The target was an SRPBCC family protein with the sequence: MILNFSFKLLAEGGKLLCQFSLYKTYRVVTTVPVDIVWRKLINLADMSWHPLFSQTDLPKGLIPKPGLIFQVVTRLTPIPIRVFVENVKPRELLSIRLLAIPGIEQRITYQIESTLCGSYISYSITLRGWLSPFIWWLIKPYSIKVADELVNAAAKFIY

The starting design was an 83-residue minibinder with the sequence: MEELFAEKKALFKQQAKENGISEKDYQILLSRMERMFDKYKEKKEEKKAQGLYLEEDEEFDDVFFADGMYFFFVRLVYKIANQ

This is the structural model for those sequences.
């Protein structure tokens, strides 16, 4: 876990700015093969497995590419959030930025590595901005479960 | 965590005094700050009871929230002082 607090005073315009940043990673080891975890992860039209996201506006079968913009709805509010696929490395990495309300920048990164017995999955969250402590307070209970729920959902496709 | 909250309240009182906001405005903001901290404690205990809390993160989370809360209310002090 990396704690990174920063405070910056901007003299221009006479406003006080306080910037918070957070970087968290949650990891899980599984016997589910990389390909199966990856196929579940990139099926962005189906968020039924995800602890926080409930729906997207994506059609079935769409393969995400860098630059894809879509909407998700969280289980916390019916208000859609615009998100942006930042990076895709097949079977290795999916990175998404949330184009959230002013005062917060959020990035979600999934990394998958092959192991002798399956896969090693890392789920990372970056928050930046003055709202970061409040957003983290709201999303932490869900964020700690994401990697486990991905693996559980992917495991259903082994057989 | 009570000591952390008391420290942030003391710093907030100092900021309110230095920026010259009225006692009425200070008490309103302080009351909201105390309610927000109480809600944080309540939710944390609720999540612990449900097994949804990583206790190794507790000190980090408390500091992160307390600093966020402090700076949020200091921003309100500055807005009142500059109106």
């Amino acid at each position: 876990m990396i704690l990174n607090f920063s405070f910056k005073l901007l003299a221009e315009g006479g406003k006080l700015l306080c910037q918070f940043s957070l970087y968290k990673t949650y990891r899980v080891v599984t016997t589910v093969p990389v390909d199966i975890v990856w196929r579940k992860l990139i099926n962005l039209a189906d968020m039924s497995w995800h602890p926080l996201f409930s729906q997207t506006d994506l059609p079935k079968g769409l393969i995400p590419k860098p630059g894809l913009i879509f909407q998700v709805v969280t289980r916390l509010t019916p208000i859609p959030i615009r998100v942006f696929v930042e990076n895709v490395k097949p079977r290795e990495l999916l990175s998404i930025r949330l184009l959230a309300i002013p005062g917060i920048e959020q990035r979600i990164t999934y990394q998958i590595e092959s192991t002798l017995c399956g896969s090693y999955i890392s789920y990372s969250i970056t928050l930046r901005g003055w709202l970061s402590p409040f957003i983290w307070w709201l999303i932490k209970p869900y964020s700690i479960k994401v990697a486990d729920e991905l693996v559980n959902a992917a495991a259903k496709f082994i057989y | 965590m009570e000591e952390l909250f008391a420290e942030k309240k003391a710093l907030f009182k100092q900021q309110a005094k230095e920026n010259g906001i009225s006692e009425k405005d200070y008490q309103i903001l302080l009351s909201r700050m105390e309610r927000m901290f109480d809600k944080y404690k309540e939710k944390k205990e609720e999540k612990k009871a449900q097994g949804l809390y990583l206790e190794e993160d507790e000190e980090f989370d408390d500091v992160f929230f307390a600093d966020g809360m402090y700076f949020f209310f200091v921003r309100l002090v500055y807005k009142i002082a500059n109106q």

The site combined two parts of the target: an N-terminal stretch, largely in strands, bearing F7, F20, L22 and K24, and a helical region bearing F134, W136, W137 and K140. It was thus an aromatic surface accompanied by lysines. The binder met it with helix 2, helix 3 and the loop between them. All structures and changes in binding described here were predicted, and none was measured.

## Design 1: F71M

Relative to the starting design, predicted binding deteriorated sharply with F71M. In helix 3 of the binder, F71 had rested against target F7, C18 and F20, whereas the variant could not be placed reliably on the target. A flexible methionine was probably a poor substitute for a flat ring on these strands.

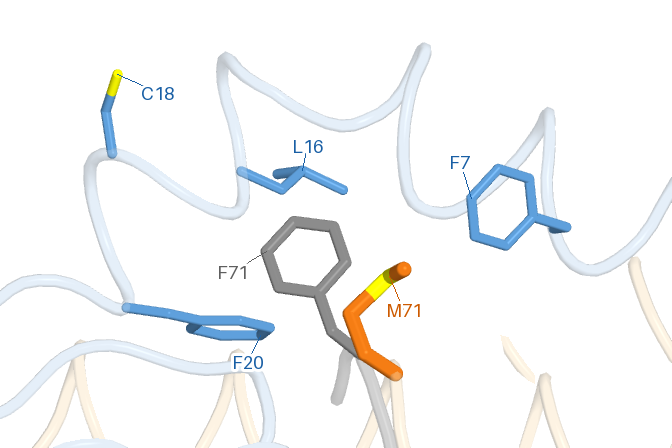
F71M beside target F7, L16, C18 and F20, with the old side chain in gray, the new one in orange and target residues in blue. Dashes in these pictures mark polar contacts in a single prediction; the text counts only contacts that most of the models share.

## Design 2: L54D

With L54D, the modelled complex seemed more tightly bound. The loop leucine had lain against target Y26 and I144; aspartate instead formed a salt bridge with target K24 and a backbone hydrogen bond to K140. Binder M69 also replaced M36 against target F134. Charge pairing apparently suited this position better than hydrophobic contact, and L54D was carried forward.

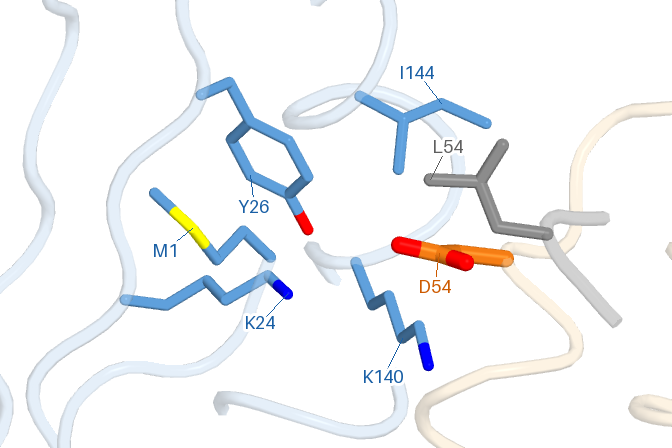
L54D with target K24, Y26, K140 and I144.

## Design 3: L52F

When L52F was applied, binding was predicted to remain about the same. Binder L52, in the loop, had touched target K145. Phenylalanine reached P141 as well, but binder D57 lost its packing against target K140. The gain and loss may have offset each other, and leucine was retained.

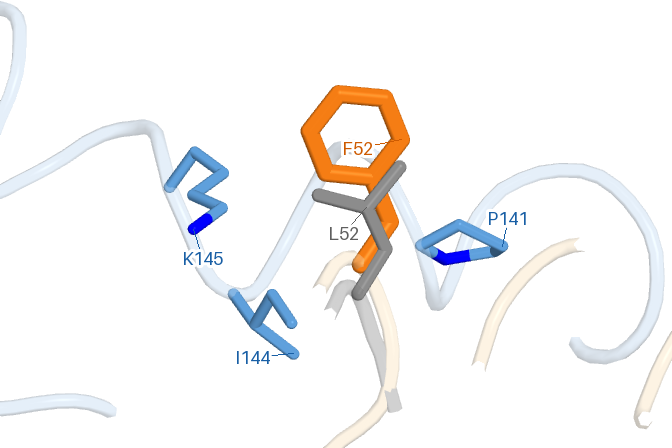
L52F with target P141, I144 and K145.

## Design 4: D67P

The D67P variant was expected to bind far less tightly than the best design so far. Binder D67 had leaned on target F20, and with proline no dependable binding mode emerged. Proline lacks the amide hydrogen needed within a helix, so the likely cause was distortion of helix 3.

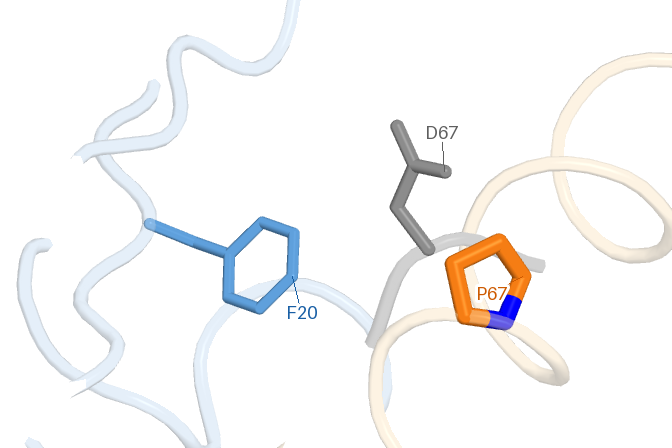
D67P with target F20.

## Design 5: D57W

Computed affinity following D57W turned out much lower. From helix 3, binder D57 had formed salt bridges with target K24 and K140; the variant had no well-defined position on the target. Tryptophan could not pair with these charges, and its bulk may have been hard to accommodate.

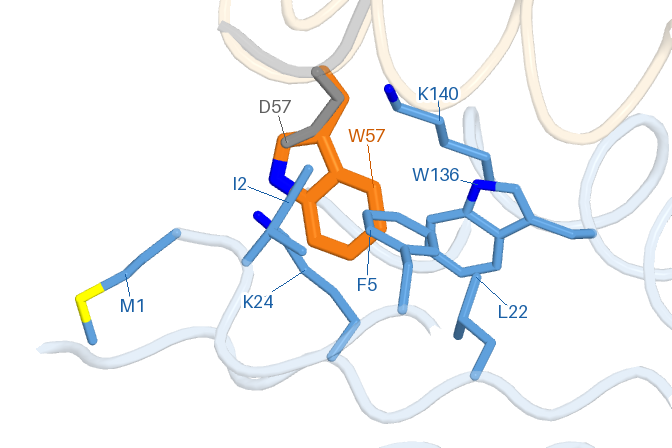
D57W laid onto the earlier design's pose, with target residues including L22, K24, W136 and K140.

## Design 6: D54Y

In predicted binding, the D54Y variant was impaired. Tyrosine kept the loop's backbone hydrogen bond to target K140 and lay against Y26 and I144, as leucine had, but gave up the salt bridge with K24. Binder F60 gained contact with that lysine, while binder L52 and Y53 parted from target K145 and K140, respectively. The added packing apparently did not repay these losses.

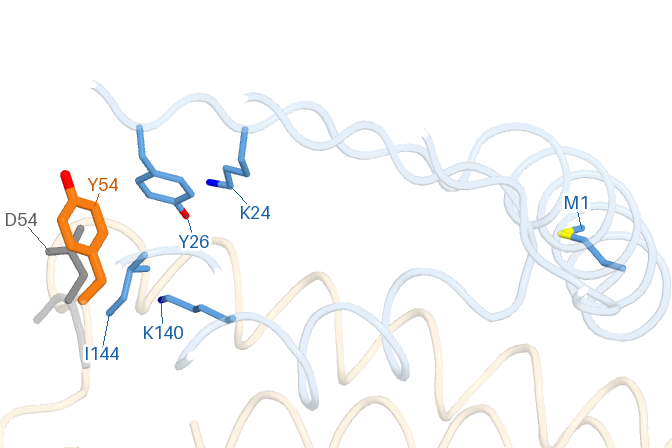
D54Y with target K24, Y26, K140 and I144.

## Design 7: F65H

Against the best design so far, modelled binding deteriorated severely with F65H. Binder F65, in helix 3, had pressed against target W137, and the variant yielded no trustworthy complex. Histidine, although aromatic, is smaller and more polar, and probably matched this hydrophobic surface poorly.

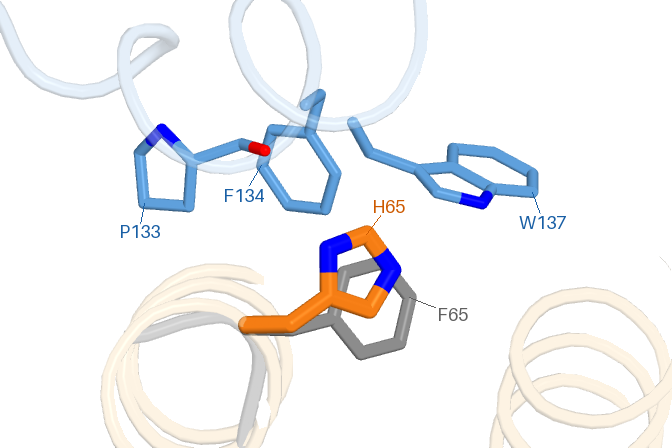
F65H laid onto the earlier design's pose, with target P133, F134 and W137.

## Design 8: F71Y

With F71Y, the predicted complex appeared more tightly bound. Binder F71 had contacted target F7, L9, L16, C18 and F20; tyrosine let go of L9 and C18 but reached W130. Binder R75 also met target W130, and binder M36 replaced M69 against target F134. Unlike methionine, tyrosine preserved the ring while extending it, which may explain the gain. F71Y was carried forward.

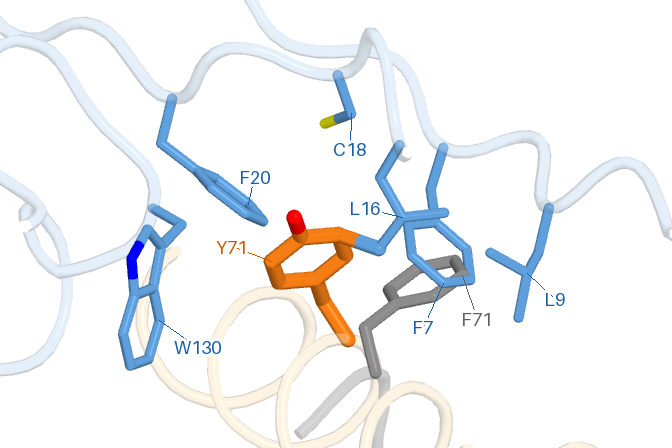
F71Y with target F7, L9, L16, C18, F20 and W130.

## Design 9: M69L

Once M69L was applied, the hold on the target was expected to strengthen. Methionine at this helix 3 position had only grazed target F134, whereas leucine settled against it, and binder M36 shifted from target F134 to W137. The compact, branched side chain plausibly fitted the ring more snugly. M69L joined the best design so far.

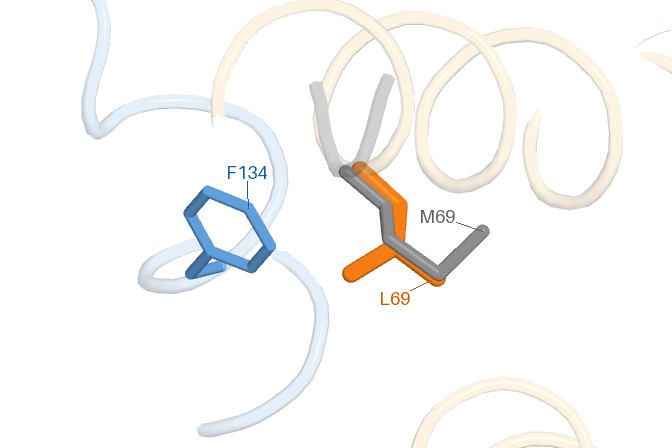
M69L with target F134.

## Design 10: Y40F

The Y40F variant was predicted to bind less tightly than the best design so far. Either ring in helix 2 rested on target W137, so the direct contact did not explain the result. Elsewhere, binder M36 left W137 and binder D54 lost its backbone hydrogen bond to target K140, suggesting an indirect role for the hydroxyl.

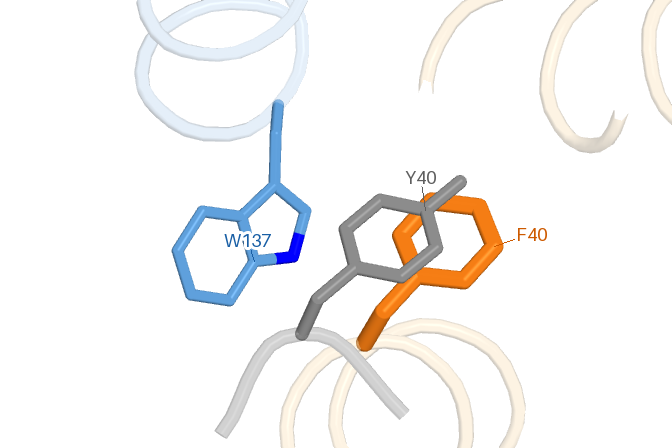
Y40F with target W137.

## Design 11: D54W

Modelled affinity after D54W came out lower. Tryptophan touched target I144 but forfeited both the salt bridge with K24 and the backbone hydrogen bond to K140. Binder E56 gained such a bond to K140, but binder D57 lost its salt bridge there, and M36 and L52 also lost contacts. As with tyrosine, bulk seemed unable to replace charge at this loop position.

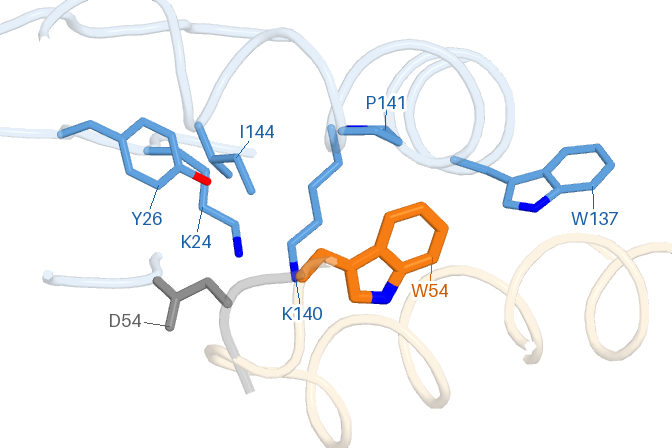
D54W with target residues including K24, K140 and I144.

## Design 12: Y53Q

In terms of computed binding, the Y53Q variant was weakened. Binder Y53 had lain along target K140, whereas glutamine found no lasting partner. The salt bridge from binder D54 to target K24 also disappeared, as did contacts made by binder M36 and L52. The ring may have both covered the lysine's aliphatic stem and steadied the loop.

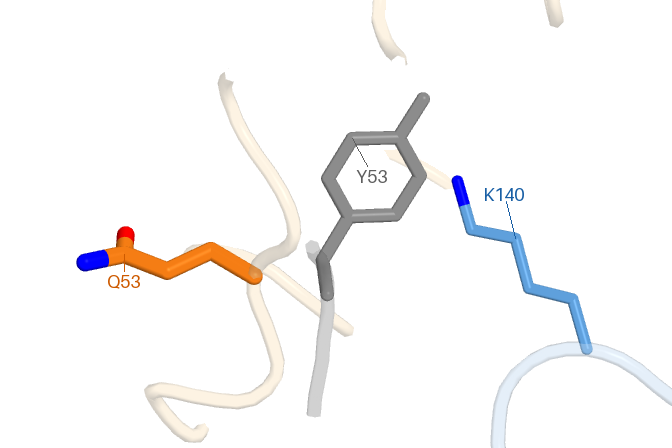
Y53Q with target K140.

## Design 13: L69F

Relative to the best design so far, predicted binding fell steeply with L69F. Binder L69 had sat against target F134, but the variant could not be positioned with any certainty. Since leucine had also outperformed methionine, shape seemed to matter more here than hydrophobicity alone, and a rigid ring was perhaps too large.

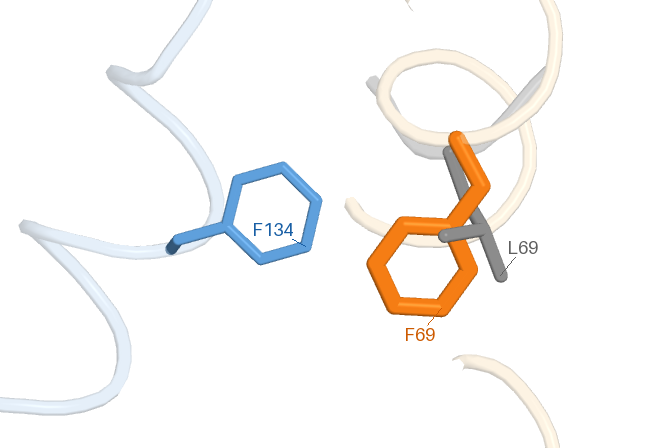
L69F with target F134.

## Design 14: K47W

With K47W, the computed complex seemed more firmly bound. In helix 2, binder K47 had touched only target P141; tryptophan spanned both W137 and P141. Binder L52 also reached P141, although D54 lost its backbone hydrogen bond to target K140. The broad indole probably suited these nonpolar rings, and removing a positive charge near the target's lysines may have helped. K47W was carried forward.

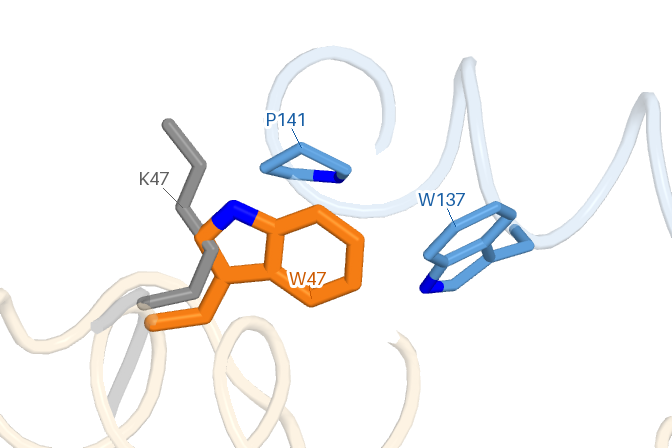
K47W with target W137 and P141.

## Design 15: Y78V

When Y78V was introduced, binding was expected to persist essentially unchanged. Binder Y78, in helix 3, had rested on target L16, while valine merely brushed G14. The ring's contact therefore appeared to contribute little, though tyrosine stayed in the best design so far.

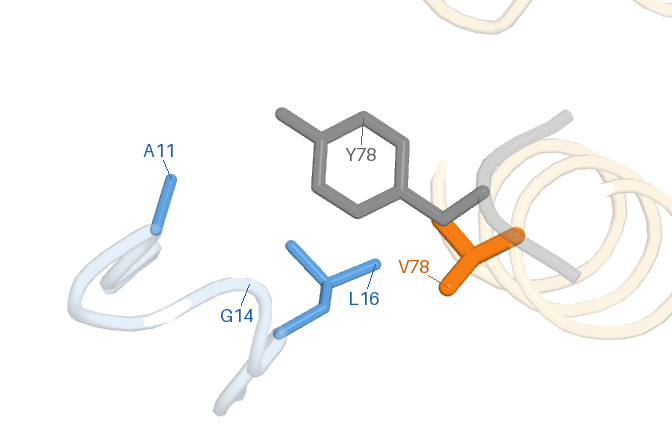
Y78V with target A11, G14 and L16.

## Design 16: F64V

The F64V variant was modelled as binding more loosely than the best design so far. From helix 3, binder F64 had bridged both parts of the site, touching target F5, F20, S21 and L22 along with S132, P133 and W136. Valine kept only L22 and P133, and binder Y71 lost target F20. The smaller side chain presumably left this pocket underfilled.

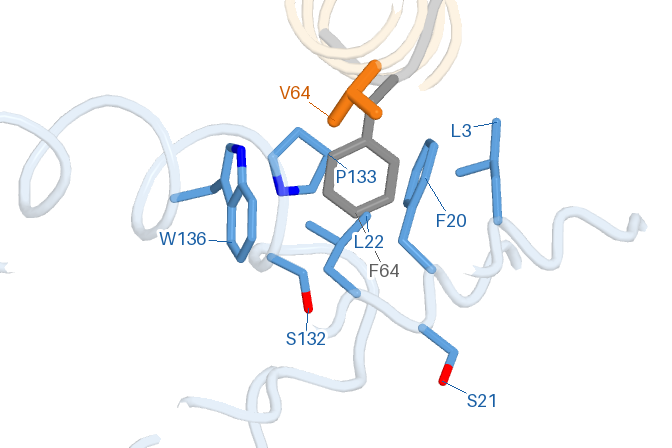
F64V with target residues including F20, L22, P133 and W136.

## Design 17: D61A

Predicted affinity following D61A was lower. Binder D61, in helix 3, had made a hydrogen bond to target W136 and a salt bridge with K140; alanine retained only packing against K140. Binder D54 and D67 gained contacts, while F60 and F64 lost some. These shifts apparently could not make up for the missing carboxylate.

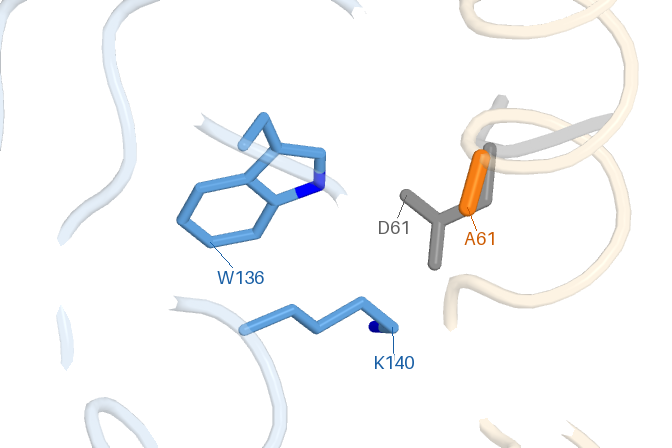
D61A with target W136 and K140.

## The final design and the preferences of the site

The best design overall was design 14, L54D+F71Y+M69L+K47W, which was predicted to bind far better than the start. Its sequence was: MEELFAEKKALFKQQAKENGISEKDYQILLSRMERMFDKYKEKKEEWKAQGLYDEEDEEFDDVFFADGLYYFFVRLVYKIANQ

Its interface was modelled with confidence. In this complex, binder Y71 touched target F7, L9, L16, C18, F20 and W130 and formed a hydrogen bond to the backbone of L16.

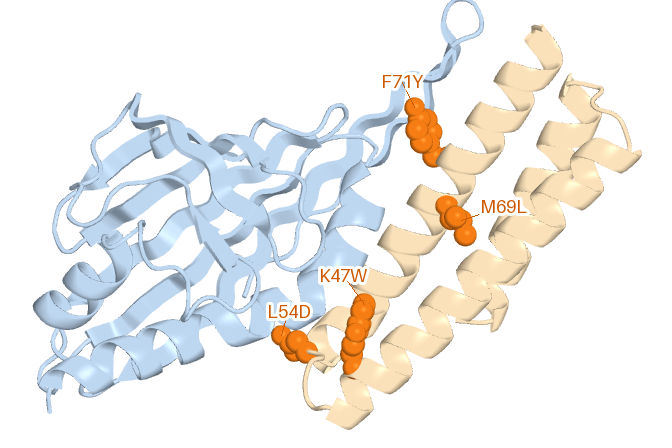
The whole final complex, with the target in pale blue, the binder in pale orange and the side chains that differ from the start as orange spheres.

The predictions favored a hydrophobic face on binder helix 3, with side chains matched in size to the site. This meant phenylalanine at 64 between the target's strands and helical region, phenylalanine at 65 against target W137, leucine at 69 against target F134, and tyrosine at 71 across the strands. In helix 2 and the loop, they favored tyrosine at 40, tryptophan at 47 and tyrosine at 53, which together covered target W137, K140 and P141. They also favored aspartates at binder positions 54, 57 and 61 to pair with target K24 and K140.

Binder positions 52 and 78 tolerated the substitutions tried. The predictions disfavored exchanging the lysine-facing aspartates for uncharged residues, replacing the rings at 53, 64, 65 or 71 with smaller or more flexible side chains, removing the hydroxyl at 40, enlarging 69 to phenylalanine, and placing proline within helix 3.